Biochemist: The target is a DUF3806 domain-containing protein from Micrococcales.

Target sequence: MGASLQPVVEPLGEDERARIAAALAALGAEGVEVDDLHSLGAGLDRAYASWSEAPEGARPDHAAVVERYALGIGEHLDRHTDLDWQVVTDVFGTDLALTEGFKGSFVVVPHNLVAGRWMRGETGWVEPVVGHIVRRRNRR

Starting binder: MEKTAQELLNELKRAIKELDPEEQKRKAIEIFEQFRRLKRAGELSESDFEYIVSMALNRFPSELDEFFFELLDN

The two are predicted to dock like this:
């Protein structure tokens, strides 16, 4: 048997909190309401559509869009579930995540959710996937 | 001898990185059946199982969302 598979969990630092605040301000400037999963999902889907329709040489780097929506989704989970923002280190690396802390067996890494689905051109997933997590975490 | 939880996790990482979506689905089912057997044998805690499923949810294509939610919910 190896060591426990549980991640190492640490509280947010000032830099992580500043990243979240900046993302929320940017989402607000776009008219996206973080407390509304429909608004988040529609915003992300519009961003992907616009990005994918731009001429190849004119497409902006999608990292900033991924960051913005990942942190918006994570903030929604922080506000509406028993998951909390934490810094998580595991076999996949160190990530800003939503988890139950050291009691936690459930981890959401919003950058991975958003980046992976962006790369695959997946849309329409925020409300059903994140909504399922919210319902699961509000009833247990 | 069954594979260890760490060996299965390494296979999962490779599947995420290397396989196309159809093969990822088939491999994920195979890997998660082995994780479930370790859990039932007491060699993988319920907490570690739930962590691994949630991590897979973060990284696999949307076609697997229902499968992973079923593992978490049941």
């Amino acid at each position: 048997m190896g060591a426990s598979l549980q991640p190492v969990v640490e509280p947010l630092g000032e830099d992580e909190r500043a990243r979240i605040a900046a993302a929320l301000a940017a989402l607000g400037a776009e008219g996206v309401e973080v407390d509304d999963l429909h608004s988040l999902g529609a915003g992300l889907d519009r961003a992907y559509a616009s990005w994918s329709e731009a001429p190849e040489g004119a497409r902006p780097d999608h990292a900033a869009v991924v960051e913005r929506y990942a942190l918006g989704i994570g903030e929604h989970l922080d506000r509406h579930t028993d998951l909390d923002w934490q810094v998580v280190t595991d076999v996949f690396g160190t990530d800003l995540a939503l988890t139950e802390g050291f009691k936690g067996s459930f981890v959401v890494v919003p950058h991975n959710l958003v980046a992976g689905r962006w790369m695959r051109g997946e849309t329409g997933w925020v409300e059903p996937v994140v909504g399922h997590i919210v319902r699961r975490r509000n009833r247990r | 001898m069954e594979k260890t939880a760490q060996e299965l996790l390494n296979e999962l990482k490779r599947a995420i990185k290397e396989l196309d979506p159809e093969e990822q689905k088939r491999k994920a089912i195979e890997i998660f059946e082995q994780f479930r057997r370790l859990k039932r044998a007491g060699e993988l805690s319920e907490s570690d199982f739930e962590y691994i499923v949630s991590m897979a949810l973060n990284r696999f294509p949307s076609e697997l969302d229902e499968f992973f939610f079923e593992l978490l919910d049941n």

Structural biologist: Every structure and binding effect here is computed rather than measured.

Biochemist: What does p.Arg59Asn do to the binder?

Structural biologist: Arg59, in helix 3, rests against target Phe92. Computed binding goes up, and this candidate becomes the parent sequence. Asn59 hydrogen-bonds to target Asn112, so a short, neutral amide probably fits here better than a long cation.

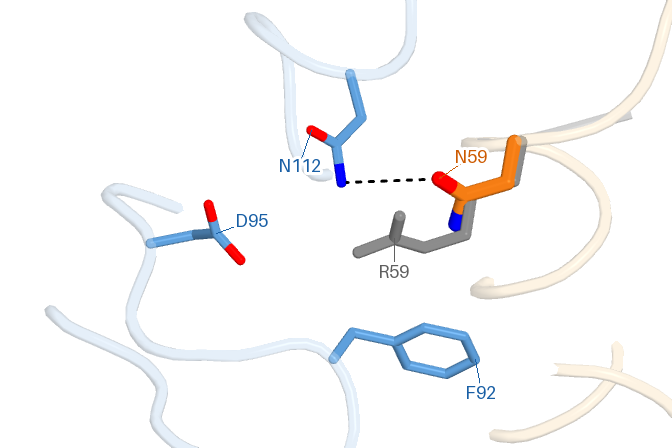
The p.Arg59Asn edit near target Phe92, Asp95 and Asn112, with the old side chain gray, the new one orange and target residues blue. In every panel, a dashed line is a polar contact in that particular model; the discussion ignores those that don't recur across predictions.

Biochemist: And p.Ile16His, in helix 1?

Structural biologist: Ile16 also touches target Phe92. The ranking hardly moves, so the parent sequence stays. Histidine keeps that contact, and binder Asn59 joins it, perhaps offsetting binder Lys13's withdrawal from target Val91 and Phe92.

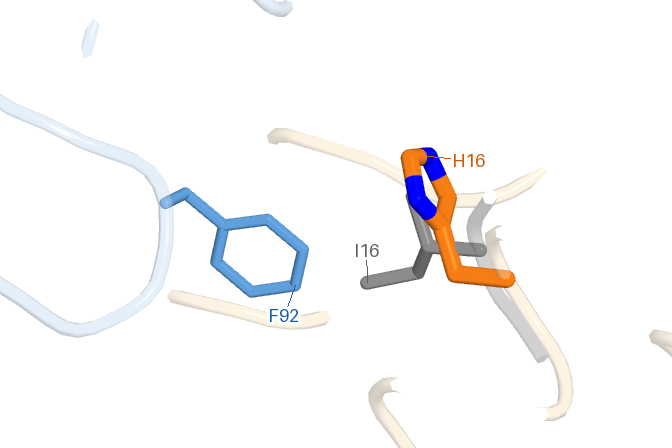
The p.Ile16His edit beside target Phe92.

Biochemist: What about p.Phe60Leu?

Structural biologist: Phe60, in the loop after helix 3, hydrogen-bonds through its backbone to target Arg120. The edit brings a predicted gain and is carried forward. Leucine makes the same bond, so the contacts leave the gain unexplained.

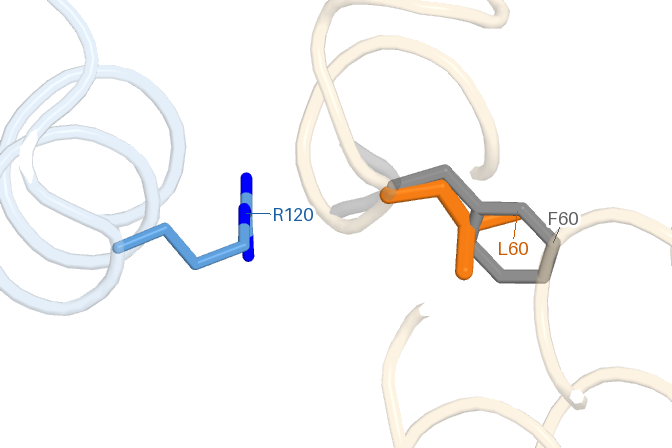
The p.Phe60Leu edit beside target Arg120.

Biochemist: How do p.Ala5Gly, p.Glu50Asp, p.Leu60Phe and p.Phe69Ile fare together?

Structural biologist: Ala5 grazes target Leu5, Glu50 forms a salt bridge with target Arg136, and Leu60 has its backbone bond. Phe69, in helix 4, lies against target Val129, His132 and Ile133. The candidate ranks far lower and is dropped. Gly5 still grazes Leu5, but the shorter Asp50 loses the bridge, Phe60 loses the bond, and Ile69 retains only His132. These losses may add up, though none is isolated.

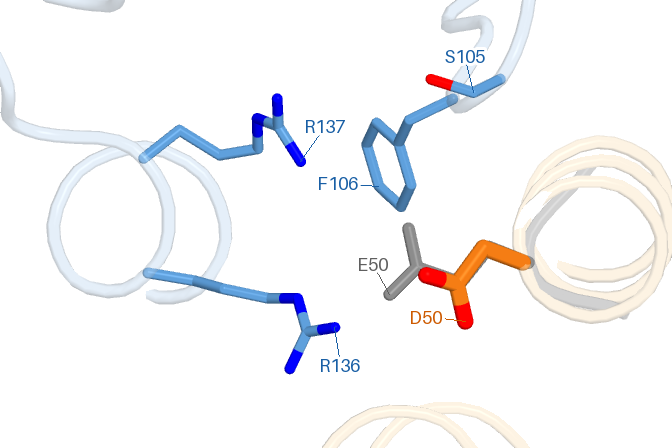
The p.Glu50Asp edit with target Ser105, Phe106, Arg136 and Arg137.

Biochemist: And p.Met1Gly, p.Leu9Lys, p.Lys17Glu and p.Met55Leu?

Structural biologist: Met1 and Lys17 have no lasting target contact. Leu9 touches target Val91 and Phe92, and Met55 touches target Phe92 and Val107. The calculation favors this candidate, and all four edits enter the parent sequence. Lys9 lies along target Leu5 and Val91 and hydrogen-bonds to the Leu5 backbone. Glu17 and Leu55 meet Phe92, while Gly1 stays free. Lysine's greasy stem and polar tip plausibly suit this spot, but no single edit can take the credit.

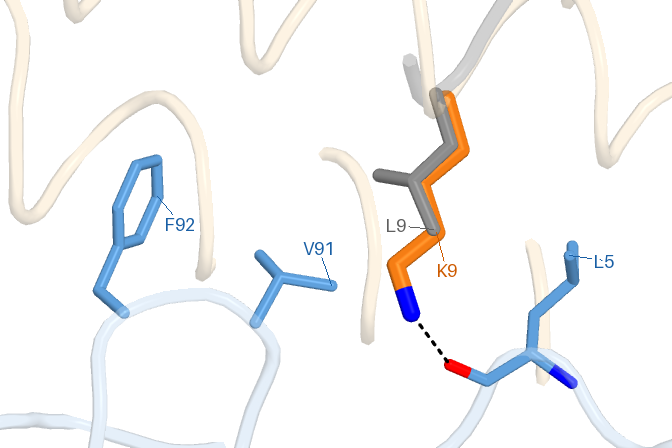
The p.Leu9Lys edit with target Leu5, Val91 and Phe92.

Biochemist: What happens with p.Ala5Pro?

Structural biologist: Ala5, early in helix 1, now sits against target Leu5. Computed binding is about level, so alanine remains. Proline keeps the contact, and helices often tolerate it near their start.

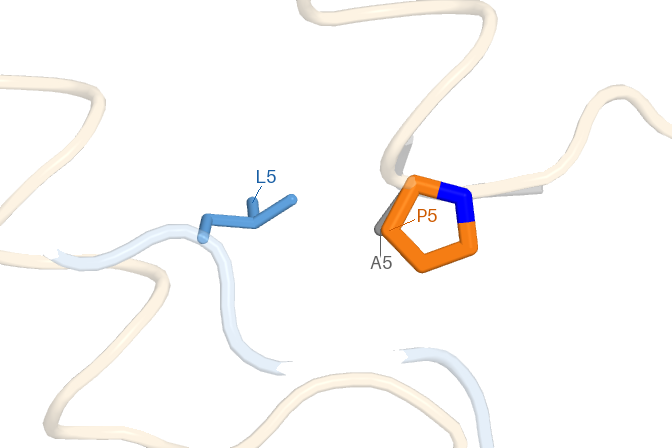
The p.Ala5Pro edit beside target Leu5.

Biochemist: How about p.Phe69His?

Structural biologist: Phe69 covers target Val129, His132 and Ile133. The candidate ranks much the same and is not adopted. His69 gives up Ile133, while binder Leu72 and Asp73 settle against His132, possibly compensating.

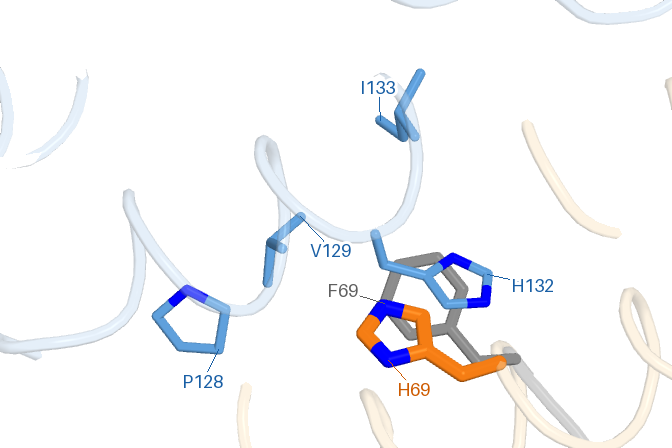
The p.Phe69His edit with target Pro128, Val129, His132 and Ile133.

Biochemist: And p.Phe69Met?

Structural biologist: This replaces the same ring on the same patch. There is no clear predicted change, and phenylalanine stays. Met69 touches only target His132, and the backbone of binder Leu57 gains a hydrogen bond to target Arg117. An aromatic ring seems dispensable here.

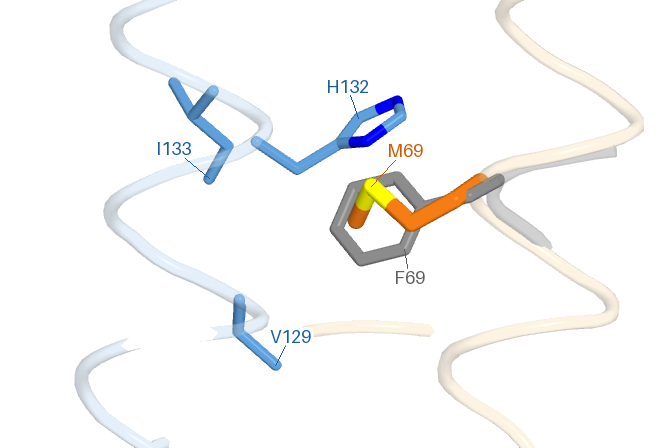
The p.Phe69Met edit with target Val129, His132 and Ile133.

Biochemist: What does p.Tyr51Phe do?

Structural biologist: Tyr51, in helix 3, nestles among target Leu5, Gln6, Pro7, Ser105 and Val107, with a backbone hydrogen bond to Ser105. Computed binding goes down, so tyrosine is kept. Phe51 retains all but Gln6, binder Ile52 leaves Leu5, and binder Glu50 nears the like-charged target Glu100. The hydroxyl may help seat the helix, although its starting hydrogen bond to target Asp90 is already absent in the parent sequence.

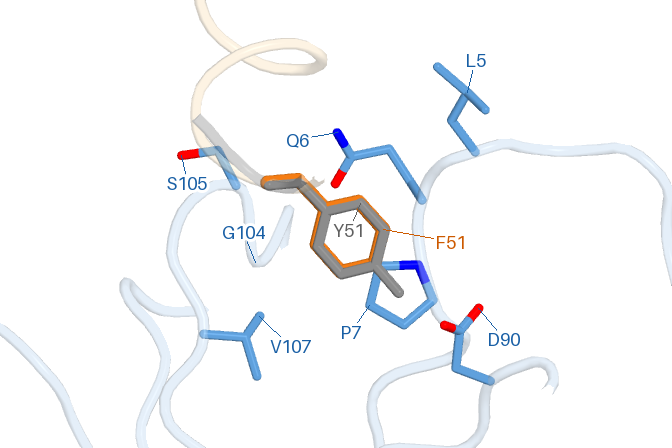
The p.Tyr51Phe edit among target Leu5, Gln6, Pro7, Asp90, Ser105 and Val107.

Biochemist: Take p.Asp48Glu, p.Glu50Tyr, p.Pro61Ser and p.Phe69Trp together.

Structural biologist: Asp48 touches target Leu5 and hydrogen-bonds to target Gln6. Glu50 pairs with target Arg136, Pro61 leans on target Arg120, and Phe69 covers its helical patch. The result is a predicted loss, and the set is discarded. Glu48 loses the hydrogen bond and Tyr50 the salt bridge, while Ser61 bonds to target Glu122 instead. Trp69 keeps the patch, but binder Asp73 loses its bond to target His132. The lost polar pairings may be responsible.

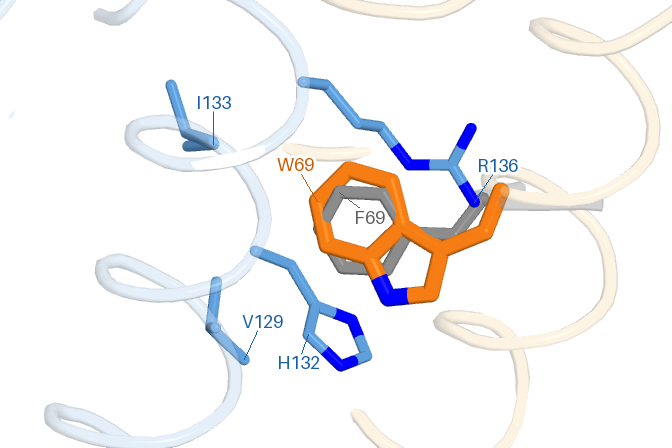
The p.Phe69Trp edit with target Val129, His132, Ile133 and Arg136.

Biochemist: And p.Asp73Glu?

Structural biologist: Asp73, late in helix 4, hydrogen-bonds to target His132 and forms a salt bridge with target Arg136. The calculation has no real preference, so aspartate remains. Glu73 only brushes both, suggesting that these bonds contribute little.

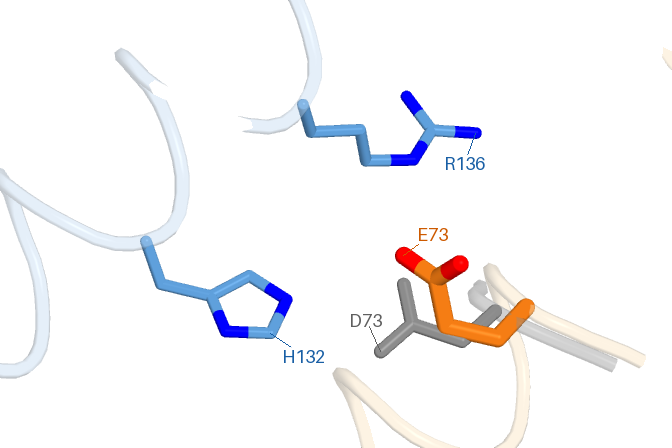
The p.Asp73Glu edit with target His132 and Arg136.

Biochemist: What about p.Gly1Ser?

Structural biologist: Gly1 has no stable contact with the target. The ranking is essentially unchanged, and glycine stays. Serine finds no partner either, as expected of a loose terminus.

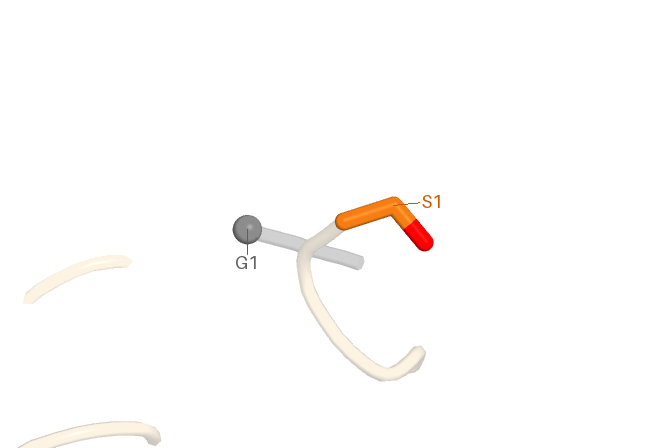
The p.Gly1Ser edit, with the old binder laid onto the new pose and no target residue close enough to draw.

Biochemist: And p.Gln6Tyr?

Structural biologist: Binder Gln6, in helix 1, touches target Leu5. The candidate is about as likely to bind, by the model, and is set aside. Tyr6 meets target Ala3 instead, apparently an even trade.

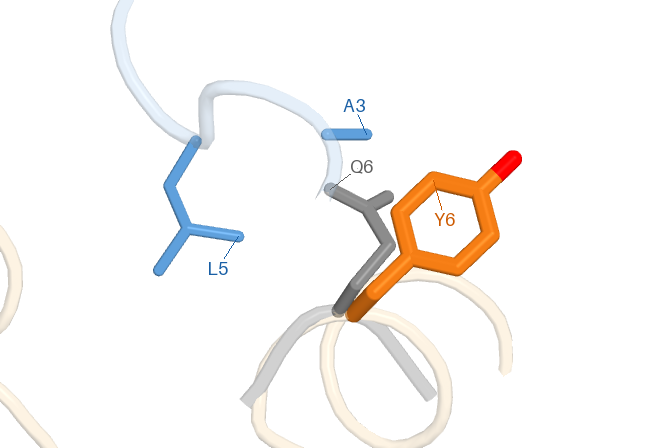
The p.Gln6Tyr edit with target Ala3 and Leu5.

Biochemist: What comes of p.Ser54Lys?

Structural biologist: Ser54, in helix 3, fits against target Phe106 and Val107 and hydrogen-bonds to the Val107 backbone. The predicted loss is large, so serine stays. The model cannot place this binder reliably, leaving no contacts to interpret. Lysine is probably too long for such a close approach.

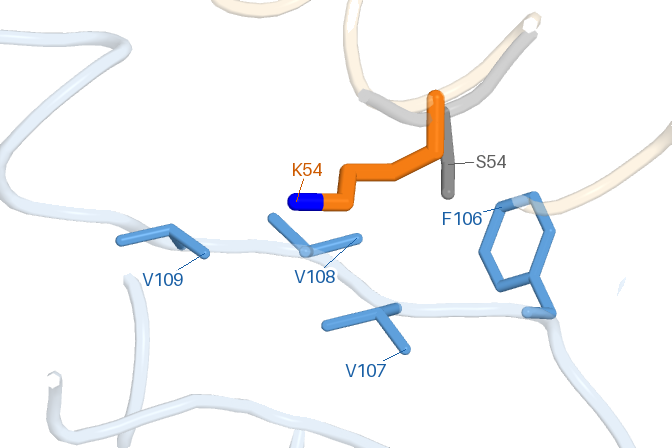
The p.Ser54Lys edit with target Phe106, Val107, Val108 and Val109.

Biochemist: How about p.Glu50Lys, p.Leu55Asp, p.Pro61Arg and p.Asp73Asn?

Structural biologist: Glu50 and Asp73 pair with target Arg136, Leu55 touches target Phe92, and Pro61 touches target Arg120. The calculation strongly disfavors this candidate, and it is dropped. No trustworthy pose emerges. Placing cations near arginines and a carboxylate against an aromatic ring could each hurt, but their effects cannot be separated.

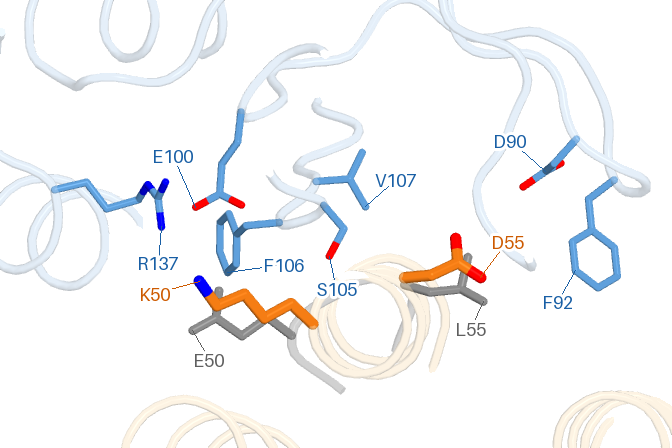
The p.Glu50Lys and p.Leu55Asp edits with target residues including Asp90, Phe92, Glu100, Phe106 and Arg137.

Biochemist: And p.Lys13Ile, p.Ser47Tyr, p.Asn58Arg and p.Pro61Tyr?

Structural biologist: Lys13 touches target Val91 and Phe92, Ser47 hydrogen-bonds to target Gln6, and Pro61 touches target Arg120. Asn58 hydrogen-bonds to the backbone of target Val107, Val109 and Leu113. Computed binding falls sharply, so the parent sequence stands. Ile13 and Tyr61 keep their partners, while Tyr47 shifts to target Lys103 and Ser105. Arg58 pairs with target Asp90 and Asn112 but abandons the backbone bonds. That exchange is a plausible cause, though not an isolated one.

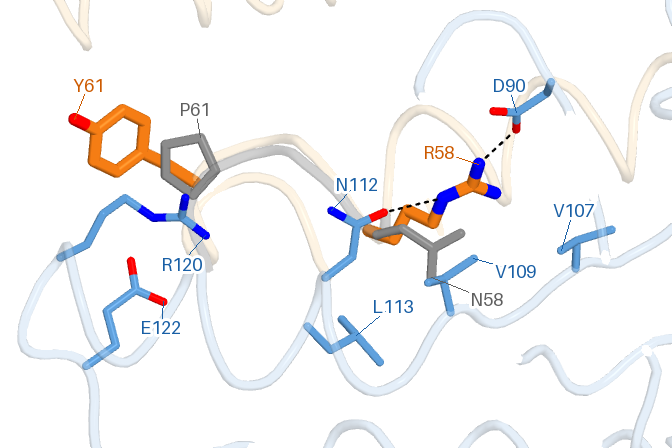
The p.Asn58Arg and p.Pro61Tyr edits with target residues including Asp90, Val107, Val109, Asn112 and Arg120.

Biochemist: Which design is best overall?

Structural biologist: The one carrying p.Met1Gly, p.Leu9Lys, p.Lys17Glu, p.Met55Leu, p.Arg59Asn and p.Phe60Leu. It ranks far higher than the start, with a confidently predicted interface.

Final binder: GEKTAQELKNELKRAIEELDPEEQKRKAIEIFEQFRRLKRAGELSESDFEYIVSLALNNLPSELDEFFFELLDN

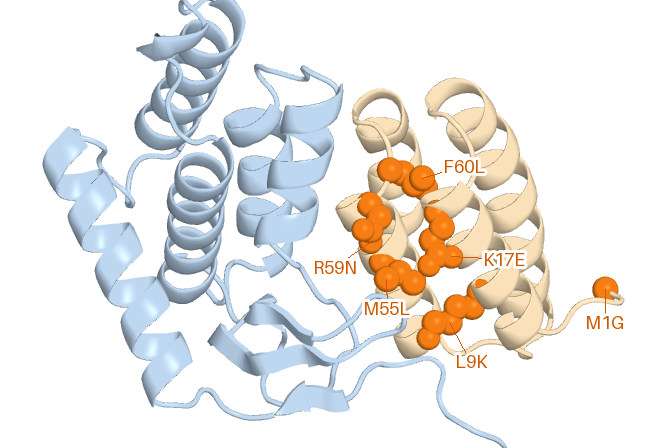
The final complex, with the target pale blue, the binder pale orange and side chains that differ from the start as orange spheres.

Biochemist: So what does this target want from a binder?

Structural biologist: The predictions favor helix 3 lying close along target Ser105 to Val109, with tyrosine at binder position 51, a small hydrogen-bonding residue at 54 and, less certainly, asparagine at 58. They prefer asparagine at 59, facing target Asn112, and leucine at 60. Binder Lys9, Glu17 and Leu55, supported only as part of a set, surround target Leu5, Val91 and Phe92. Binder Glu50 and Asp65 offer acids to target Arg136 and Arg117, although neither is tested alone.

Binder positions 1, 5, 6, 16, 69 and 73 tolerate the single edits tried. The predictions argue against a long side chain at 54 or losing the hydroxyl at 51 and, more tentatively, against arginine at 58, an acid at 55 or giving up the salt bridge at 50.